The target is an Hpt domain-containing protein from Hyphomicrobiales.

Target sequence: MAAFNIACEAPDSGPTPRPSGDRPIDLVHLAKQTGGDKNLEAEVLTIFAKQIRKAVHELPGLSGNAQVRLAHTIAGSAKGVGAFEVARTAEAIENKPGQARLLTAFTKAVVSVDSFIIGLNR

Starting nanobody, numbered sequentially along the chain: EVQLVESGGGVVQPGGSLRLSCVASRIISRSSVMAWYRQTPGNQRDWLATIISRSDPMYADSVKGRFTVSRDNAKNTVYLQMNSLRPEDTALYYCRDLFRDYWGQGTLVTVSS

In silico complex, binder last:
């Protein structure tokens, strides 16, 4: 079972207020996507964590179109699980590939999400 | 199987410095993403720094300007230079191969006067 087809029906394309940035994953969003199934949530987050860690490793070595395609994939996956800062930073890379500053911002977002997921498995 | 072994921890006074080492037991790809974390009792592991190669390392805001990550690929070693240490830096420090998700067992740093 994988979260690869989680639709980008993220709850908010409008001016809905968000809580402060104290959590890198919107757990309410994730619960909606998984129907509250805790085992599915854990599996989805494990797969996502592997995916974004792989992206941190691979993105710097990719050229133009390949970097854009991977960034696009990551943005979609991140929106699906509610990791909206990862999605935003991936979209920035998608729009302006080859920018070291944007890769750095993406890596910080990934590390924040990954660290959060590690804490949830406690 | 790859093992990561941290060393260099110890007791140091506030304002002091320590250099941590993380040695891999087998060849780690030069393109590996290596990172440092720390953990205080009862809390989650906090990310500190990431280095992909010998270029542009990244740091958590809490340690930026005080800590420096570096690597020596010939020795399969990653370092964390910690300067201007504070009591709140007291923690168990871990290194991690981020891509392969390997962790060391940690080295204890105690900052106490």
């Amino acid at each position: 079972m994988a979260a690869f087809n989680i639709a980008c029906e993220a709850p908010d394309s409008g001016p809905t207020p968000r809580p402060s940035g104290d959590r890198p994953i919107d757990l309410v969003h994730l619960a909606k996507q998984t129907g509250g199934d805790k085992n599915l949530e854990a599996e989805v987050l494990t797969i996502f964590a592997k995916q974004i860690r792989k992206a941190v490793h691979e993105l710097p070595g990719l050229s133009g179109n390949a970097q854009v395609r991977l960034a696009h994939t990551i943005a979609g996956s991140a929106k699906g699980v509610g990791a909206f800062e990862v999605a935003r930073t991936a979209e920035a890379i998608e729009n302006k590939p080859g920018q070291a500053r944007l890769l750095t911002a993406f890596t910080k977002a990934v590390v924040s999400v990954d660290s959060f997921i590690i804490g949830l498995n406690r | 199987e790859v093992q990561l072994v941290e060393s260099g921890g110890g007791v140091v006074q506030p304002g002091g410095s320590l250099r941590l080492s993380c040695v891999a037991s087998r060849i780690i790809s030069r393109s590996s993403v290596m990172a440092w974390y720390r953990q205080t009792p009862g809390n989650q592991r906090d990310w500190l720094a990431t280095i992909i190669s010998r270029s542009d390392p990244m740091y958590a805001d809490s340690v930026k300007g005080r800590f420096t990550v570096s690597r020596d690929n010939a020795k399969n070693t990653v370092y964390l230079q910690m300067n201007s240490l504070r009591p709140e830096d007291t923690a168990l420090y871990y290194c991690r191969d981020l891509f392969r998700d390997y962790w060391g067992q940690g080295t204890l740093v105690t900052v106490s006067s």

Every structure and every effect on binding described here comes from computation rather than experiment.

## Round 1: Ser32Arg + Arg96Lys

The binder's Ser32, in CDR1, grazes target His57, while Arg96, in CDR3, forms a salt bridge with target Asp114 but sits near the like-charged target Arg53. The binder with Ser32Arg + Arg96Lys is predicted to be a far weaker hit than the starting design, which remains the current lead.

No reliable bound structure emerges. A new arginine may be unwelcome near this basic patch, or lysine may reach the aspartate poorly.

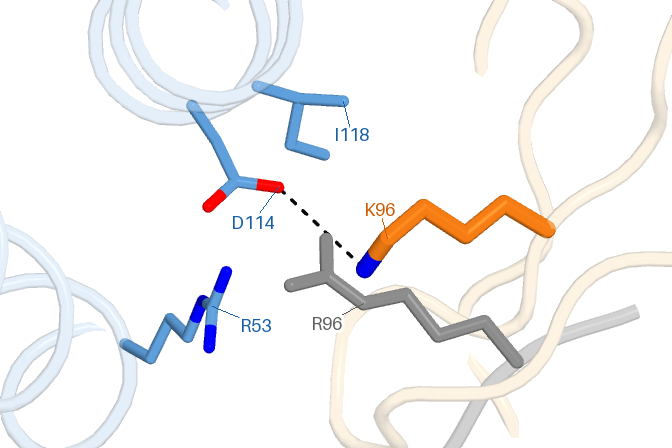
Arg96Lys beside target Arg53, Asp114 and Ile118, with the old side chain gray, the new one orange and target residues blue. The close-ups each come from a single predicted structure, whose polar contacts are dashed; the text counts only contacts that most of the models share.

## Round 2: Thr50Leu + Arg96Tyr

Next, Arg96 and its bridge to target Asp114 change along with CDR2's Thr50, which brushes target Val111. The predicted outcome of Thr50Leu + Arg96Tyr is a heavily destabilized complex, and both mutations are dropped.

The variant cannot be placed confidently on the target. Both replacements are bulky and may crowd the interface, and tyrosine cannot form the salt bridge.

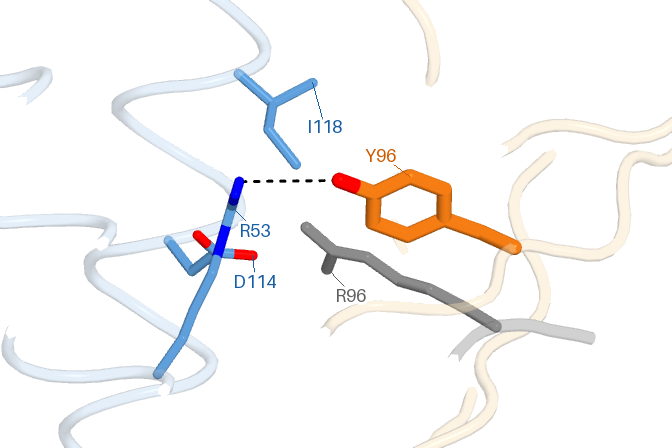
Arg96Tyr with target Arg53, Asp114 and Ile118.

## Round 3: Thr50Asn + Tyr59Phe

These CDR2 residues make only glancing contact, Thr50 with target Val111 and Tyr59 with target Lys108. The modelled interaction of the Thr50Asn + Tyr59Phe variant loses much of its strength against the current lead.

Again the binding mode is uncertain. Losing threonine's branched shape or tyrosine's hydroxyl might disturb the binder locally, but such light contacts hardly explain the size of the drop.

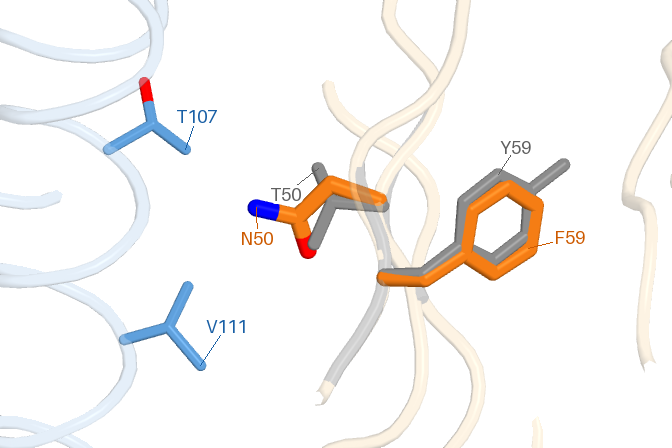
Thr50Asn + Tyr59Phe laid onto the earlier design's pose, with target Thr107 and Val111.

## Round 4: Pro57Lys + Arg100Tyr

Neither Pro57 in CDR2 nor Arg100 in CDR3 touches the target consistently. With Pro57Lys + Arg100Tyr included, the binder is expected to outbind the current lead by a wide margin, and this variant takes its place.

The new side chains make no lasting contact either, but the binder repositions. Framework Gln44 picks up target Arg122, Thr50 settles against target Val111, and Ile52 meets target Lys108, while Met58 leaves target Thr107. The benefit looks indirect: removing proline may relax CDR2, and removing arginine may ease CDR3's approach to a basic surface.

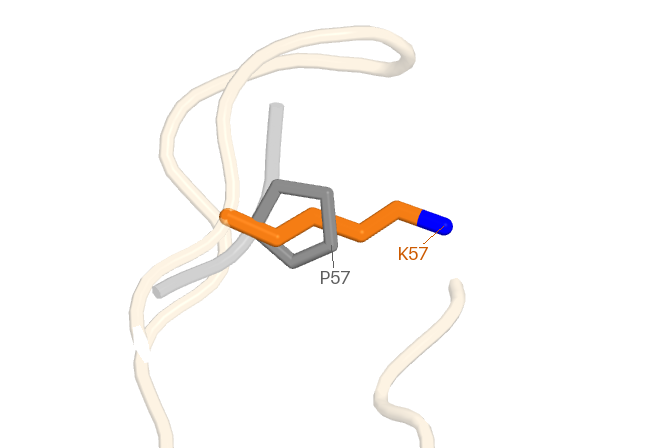
Pro57Lys, with the old binder laid onto the new pose and no target residue near enough to draw.

## Round 5: Asp56Asn + Phe99Trp

CDR2's Asp56 rests on target Thr104, and CDR3's Phe99 lies against target Lys54 and His57. For the Asp56Asn + Phe99Trp variant, predicted affinity falls relative to the current lead, so neither mutation is kept.

In a shifted pose, Asn56 touches target Lys108 as well as Thr104, and Trp99 keeps the same partners. The contacts give no clear explanation, though a negative charge near that lysine may be worth more than a neutral contact.

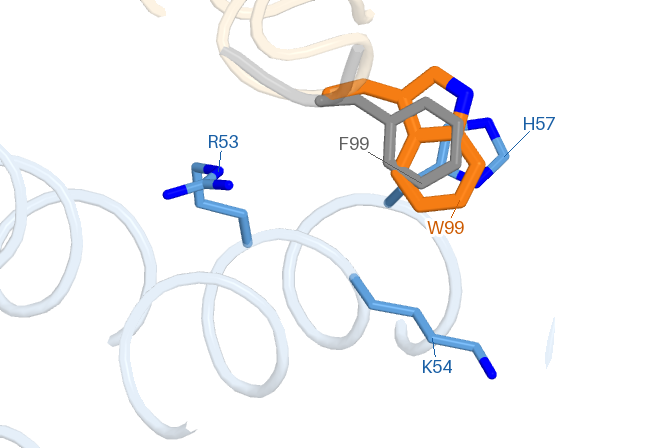
Phe99Trp with target Arg53, Lys54 and His57.

## Round 6: Ile52Gly + Leu98Asn

Ile52, in CDR2, leans on target Thr107 and Lys108. Leu98, in CDR3, lies against target Arg53 and Asp114, and its backbone hydrogen-bonds to that arginine. For Ile52Gly + Leu98Asn, the computed result is much weaker binding, and the current lead stands.

No dependable complex is found. Glycine removes one hydrophobic side chain and asparagine makes the other polar, so both loops probably lose their grip.

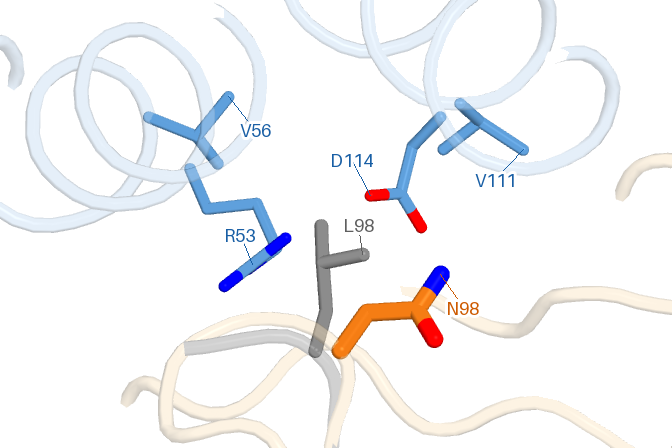
Leu98Asn laid onto the earlier design's pose, with target Arg53, Val56, Val111 and Asp114.

## Round 7: Val33Leu + Asp101Glu

CDR1's Val33 just reaches target Val56, Thr107 and Val111, while CDR3's Asp101 forms a salt bridge with target Arg53. The binder with Val33Leu + Asp101Glu is a much weaker predicted hit than the current lead and is set aside.

Leu33 presses on target Val56 and Thr107, Glu101 keeps the bridge, and binder Asp56 gains one to target Lys108. Those contacts look favorable, but the pose moves, so perhaps the longer side chains push the binder out of its better seat.

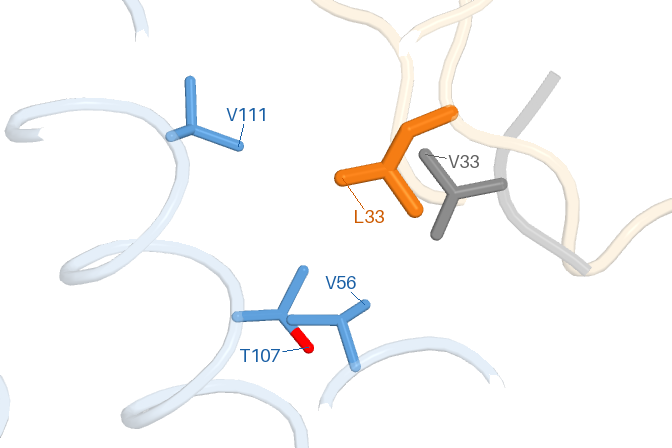
Val33Leu with target Val56, Thr107 and Val111.

## Round 8: Asp56Asn + Met58Phe

In CDR2, Asp56 touches target Thr104, and Met58 lies across target Lys108 and Val111. Asp56Asn + Met58Phe is predicted to destabilize the complex, leaving the current lead in place.

Asn56 hydrogen-bonds to target Thr104, Phe58 adds target Thr107, and binder Val33 meets target Val56. As the binder shifts, however, Thr50 loses target Val111, Ile52 loses target Lys108, and Leu98 loses target Asp114. The rigid ring may displace neighbors that flexible methionine accommodates, although Asp56Asn now appears in two weaker variants and could also be responsible.

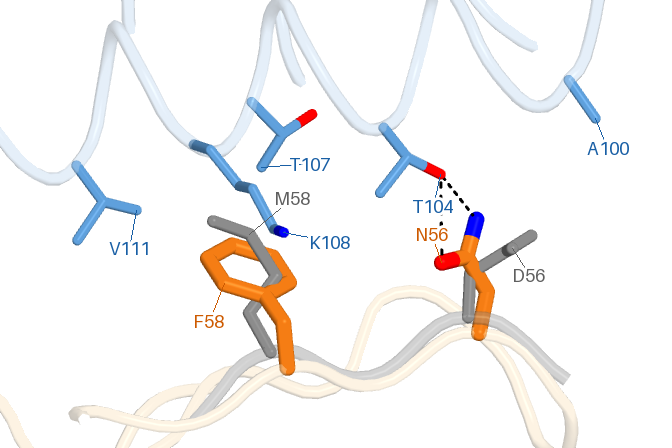
Met58Phe + Asp56Asn, with the old binder laid onto the new pose, beside target Ala100, Thr104, Thr107, Lys108 and Val111.

## Round 9: Ile52Val + Phe99Leu

The binder's Ile52 spans target Thr107 and Lys108, and its Phe99 spans target Lys54 and His57. The interaction made by the Ile52Val + Phe99Leu variant is predicted to lose considerable strength against the current lead, and the pair is discarded.

The pose changes, with Val52 retaining only target Thr107 and Leu99 only target His57. Each smaller side chain lets go of a lysine, suggesting that covering those long aliphatic stems takes more than hydrophobic character alone.

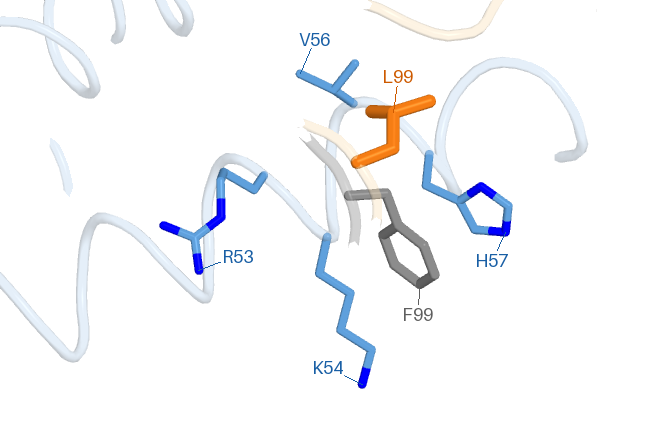
Phe99Leu with target Arg53, Lys54, Val56 and His57.

## Round 10: Arg96Lys + Asp101Ser

Both CDR3 residues make salt bridges, Arg96 to target Asp114 and Asp101 to target Arg53. With Arg96Lys + Asp101Ser, the binder should, by prediction, track the current lead closely, and it does not replace it.

Both bridges disappear as the binder shifts, as does Leu98's backbone hydrogen bond. Lys96 touches target Ile118 and stays near target Arg53, while Ser101 disengages. Perhaps in compensation, binder Asp56 bridges to target Lys108 and Leu98 reaches target Val56. The original bridges seem dispensable, and tolerance of Lys96 here casts suspicion on Ser32Arg in round 1, albeit in a different background.

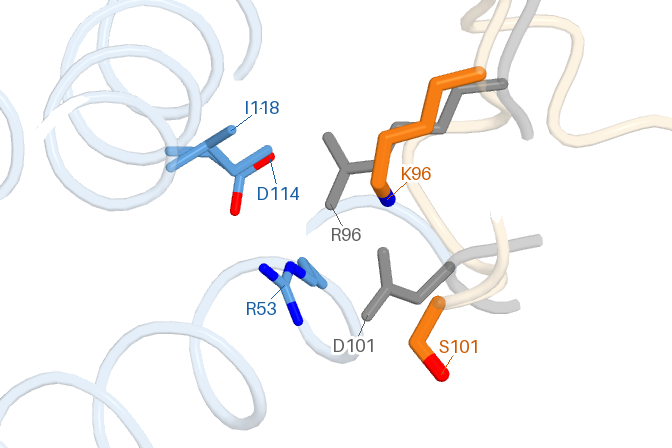
Arg96Lys + Asp101Ser with target Arg53, Asp114 and Ile118.

## Round 11: Ile52Glu + Met58Gln

Together, the binder's Ile52 and Met58 cover target Thr107, Lys108 and Val111. For the Ile52Glu + Met58Gln variant, computed affinity falls steeply relative to the current lead, which is retained.

No convincing bound arrangement appears. Glutamate could in principle pair with the lysine, but this patch probably needs nonpolar cover, and burying polar groups means stripping away their water.

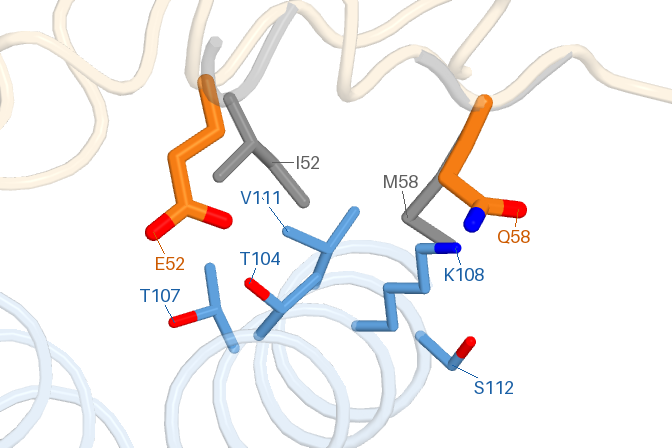
Met58Gln + Ile52Glu laid onto the earlier design's pose, with target Thr104, Thr107, Lys108, Val111 and Ser112.

## Round 12: Ser32Asp + Arg96Gln

The binder's Ser32 now has no regular partner, and Arg96 still bridges to target Asp114 beside target Arg53. Ser32Asp + Arg96Gln gives tighter computed binding and becomes the current lead.

Asp32 stays clear of the target, and Gln96 only skims target Asp114 and Ile118. The pose adjusts, giving binder Asp56 a salt bridge to target Lys108 while Leu98 loses its backbone hydrogen bond. Compact, neutral glutamine plausibly relieves repulsion from target Arg53 without tyrosine's bulk, and Asp32 may suit the basic surface from a distance. Their contributions cannot be separated.

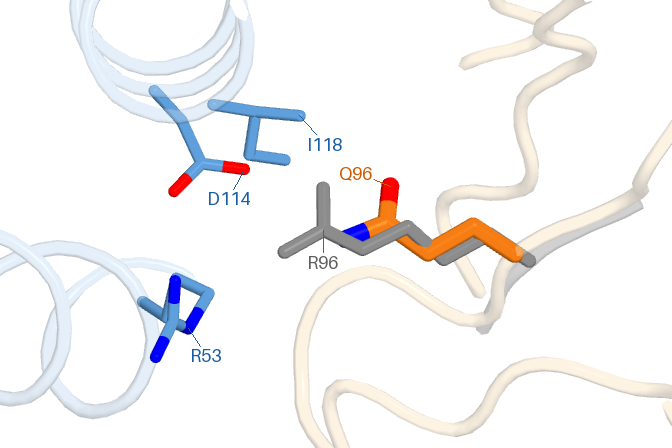
Arg96Gln with target Arg53, Asp114 and Ile118.

## Round 13: Ile52Ala + Met58Val

Ile52 and Met58 still supply CDR2's cover over target Thr107, Lys108 and Val111. The binder with Ile52Ala + Met58Val is predicted to be a far weaker hit than the current lead and goes no further.

Its position on the target is unresolved. Both replacements are nonpolar but shorter, so, taken with round 11, this pair of positions seems to need reach as well as hydrophobicity.

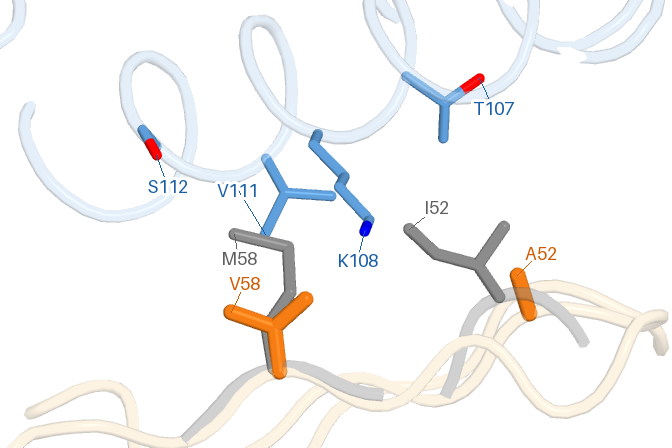
Met58Val + Ile52Ala laid onto the earlier design's pose, with target Thr107, Lys108, Val111 and Ser112.

## Round 14: Phe99Tyr + Asp101Asn

In CDR3, Phe99 sits against target Lys54 and His57, and Asp101 pairs with target Arg53. The modelled outcome of Phe99Tyr + Asp101Asn is a more stable complex, and this variant is the new current lead.

Tyr99 keeps both partners, and Asn101 touches target Arg53 without a salt bridge. Binder Gln96 gains a hydrogen bond to target Asp114, while Asp56 loses its packing against target Lys108. Tyrosine preserves the ring's fit, and neutralizing position 101 may help Gln96 engage the aspartate, but neither mutation is tested alone.

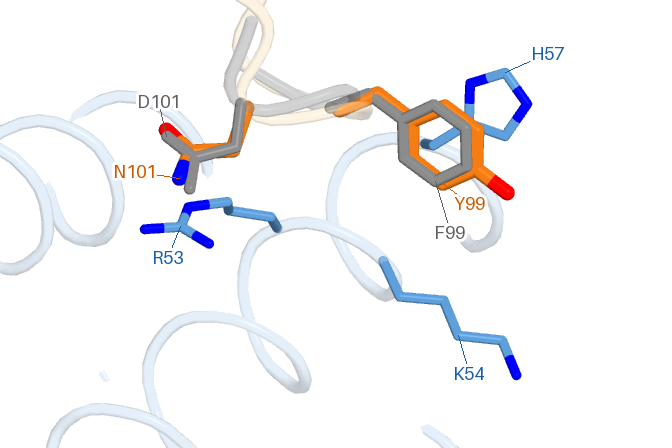
Phe99Tyr + Asp101Asn with target Arg53, Lys54 and His57.

## Round 15: Val33Met + Leu98Gln

The binder's Val33 lightly touches target Val56, Thr107 and Val111, and Leu98 rests on target Arg53 and Asp114. The predicted interaction of the Val33Met + Leu98Gln variant loses substantial strength, so the current lead holds.

Met33 presses against target Val56 and Thr107, and Gln98 keeps only target Arg53. Binder Gln44 gains a hydrogen bond to target Gly119's backbone, but framework Tyr37 leaves target Ser115, and Gln96 loses its bond to target Asp114. Echoing rounds 6 and 7, a polar residue at 98, a longer one at 33, or both seem to fit poorly.

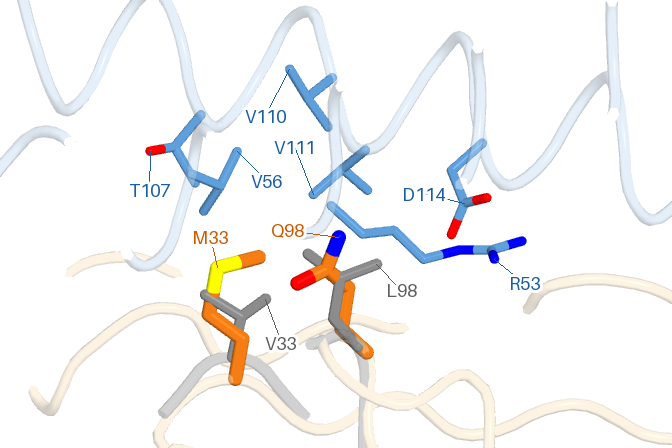
Leu98Gln + Val33Met with target Arg53, Val56, Thr107, Val110, Val111 and Asp114.

## Round 16: Met58Phe + Leu98Phe

The binder's Met58 covers target Lys108 and Val111, while Leu98 contacts target Arg53 and Asp114. With Met58Phe + Leu98Phe included, the binder is expected to underperform the current lead, and neither mutation stays.

Phe58 keeps methionine's partners, Phe98 extends to target Val56, Val110 and Val111, and binder Asp56 hydrogen-bonds to target Thr104. Yet Ile52 loses target Lys108, as in round 8, which hints that a ring at 58 crowds its neighbor.

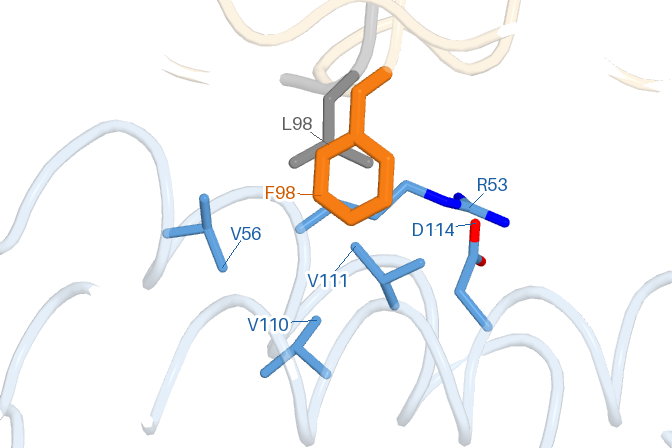
Leu98Phe with target Arg53, Val56, Val110, Val111 and Asp114.

## What the predictions favor

The best design comes from round 14 and carries Ser32Asp + Pro57Lys + Arg96Gln + Phe99Tyr + Arg100Tyr + Asp101Asn. It has a confidently modelled interface and far stronger predicted binding than the start.

Final sequence: EVQLVESGGGVVQPGGSLRLSCVASRIISRSDVMAWYRQTPGNQRDWLATIISRSDKMYADSVKGRFTVSRDNAKNTVYLQMNSLRPEDTALYYCQDLYYNYWGQGTLVTVSS

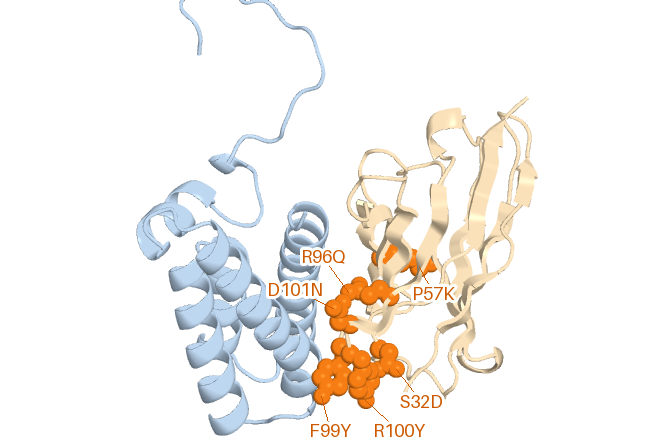
The final complex, with the target pale blue, the binder pale orange and side chains that differ from the start as orange spheres.

Because mutations came in pairs, preferences at single positions are inferences. Over target Thr107, Lys108 and Val111, the predictions favor nonpolar reach from binder Ile52 and Met58, flanked by Thr50 and by Asp56 at target Thr104. In CDR3, they favor leucine at 98, tyrosine at 99 against target Lys54 and His57, and neutral amides at 96 and 101 facing target Asp114 and Arg53. Binder Asp32, Lys57 and Tyr100 accompany gains without direct contact.

The unmutated framework completes the interface. Aromatic Tyr37, Trp47 and Trp103 cover target Val111, Ser115 and Ile118, while Gln44 meets target Gly119, Asn121 and Arg122.

The predictions argue against shrinking binder positions 52 and 58, making 52, 58 or 98 polar, lengthening 33, putting phenylalanine at 58, or adding positive charge at 32. Extra contacts and salt bridges alone do not ensure a predicted gain on this target, which appears to prefer side chains that fit without unseating their neighbors.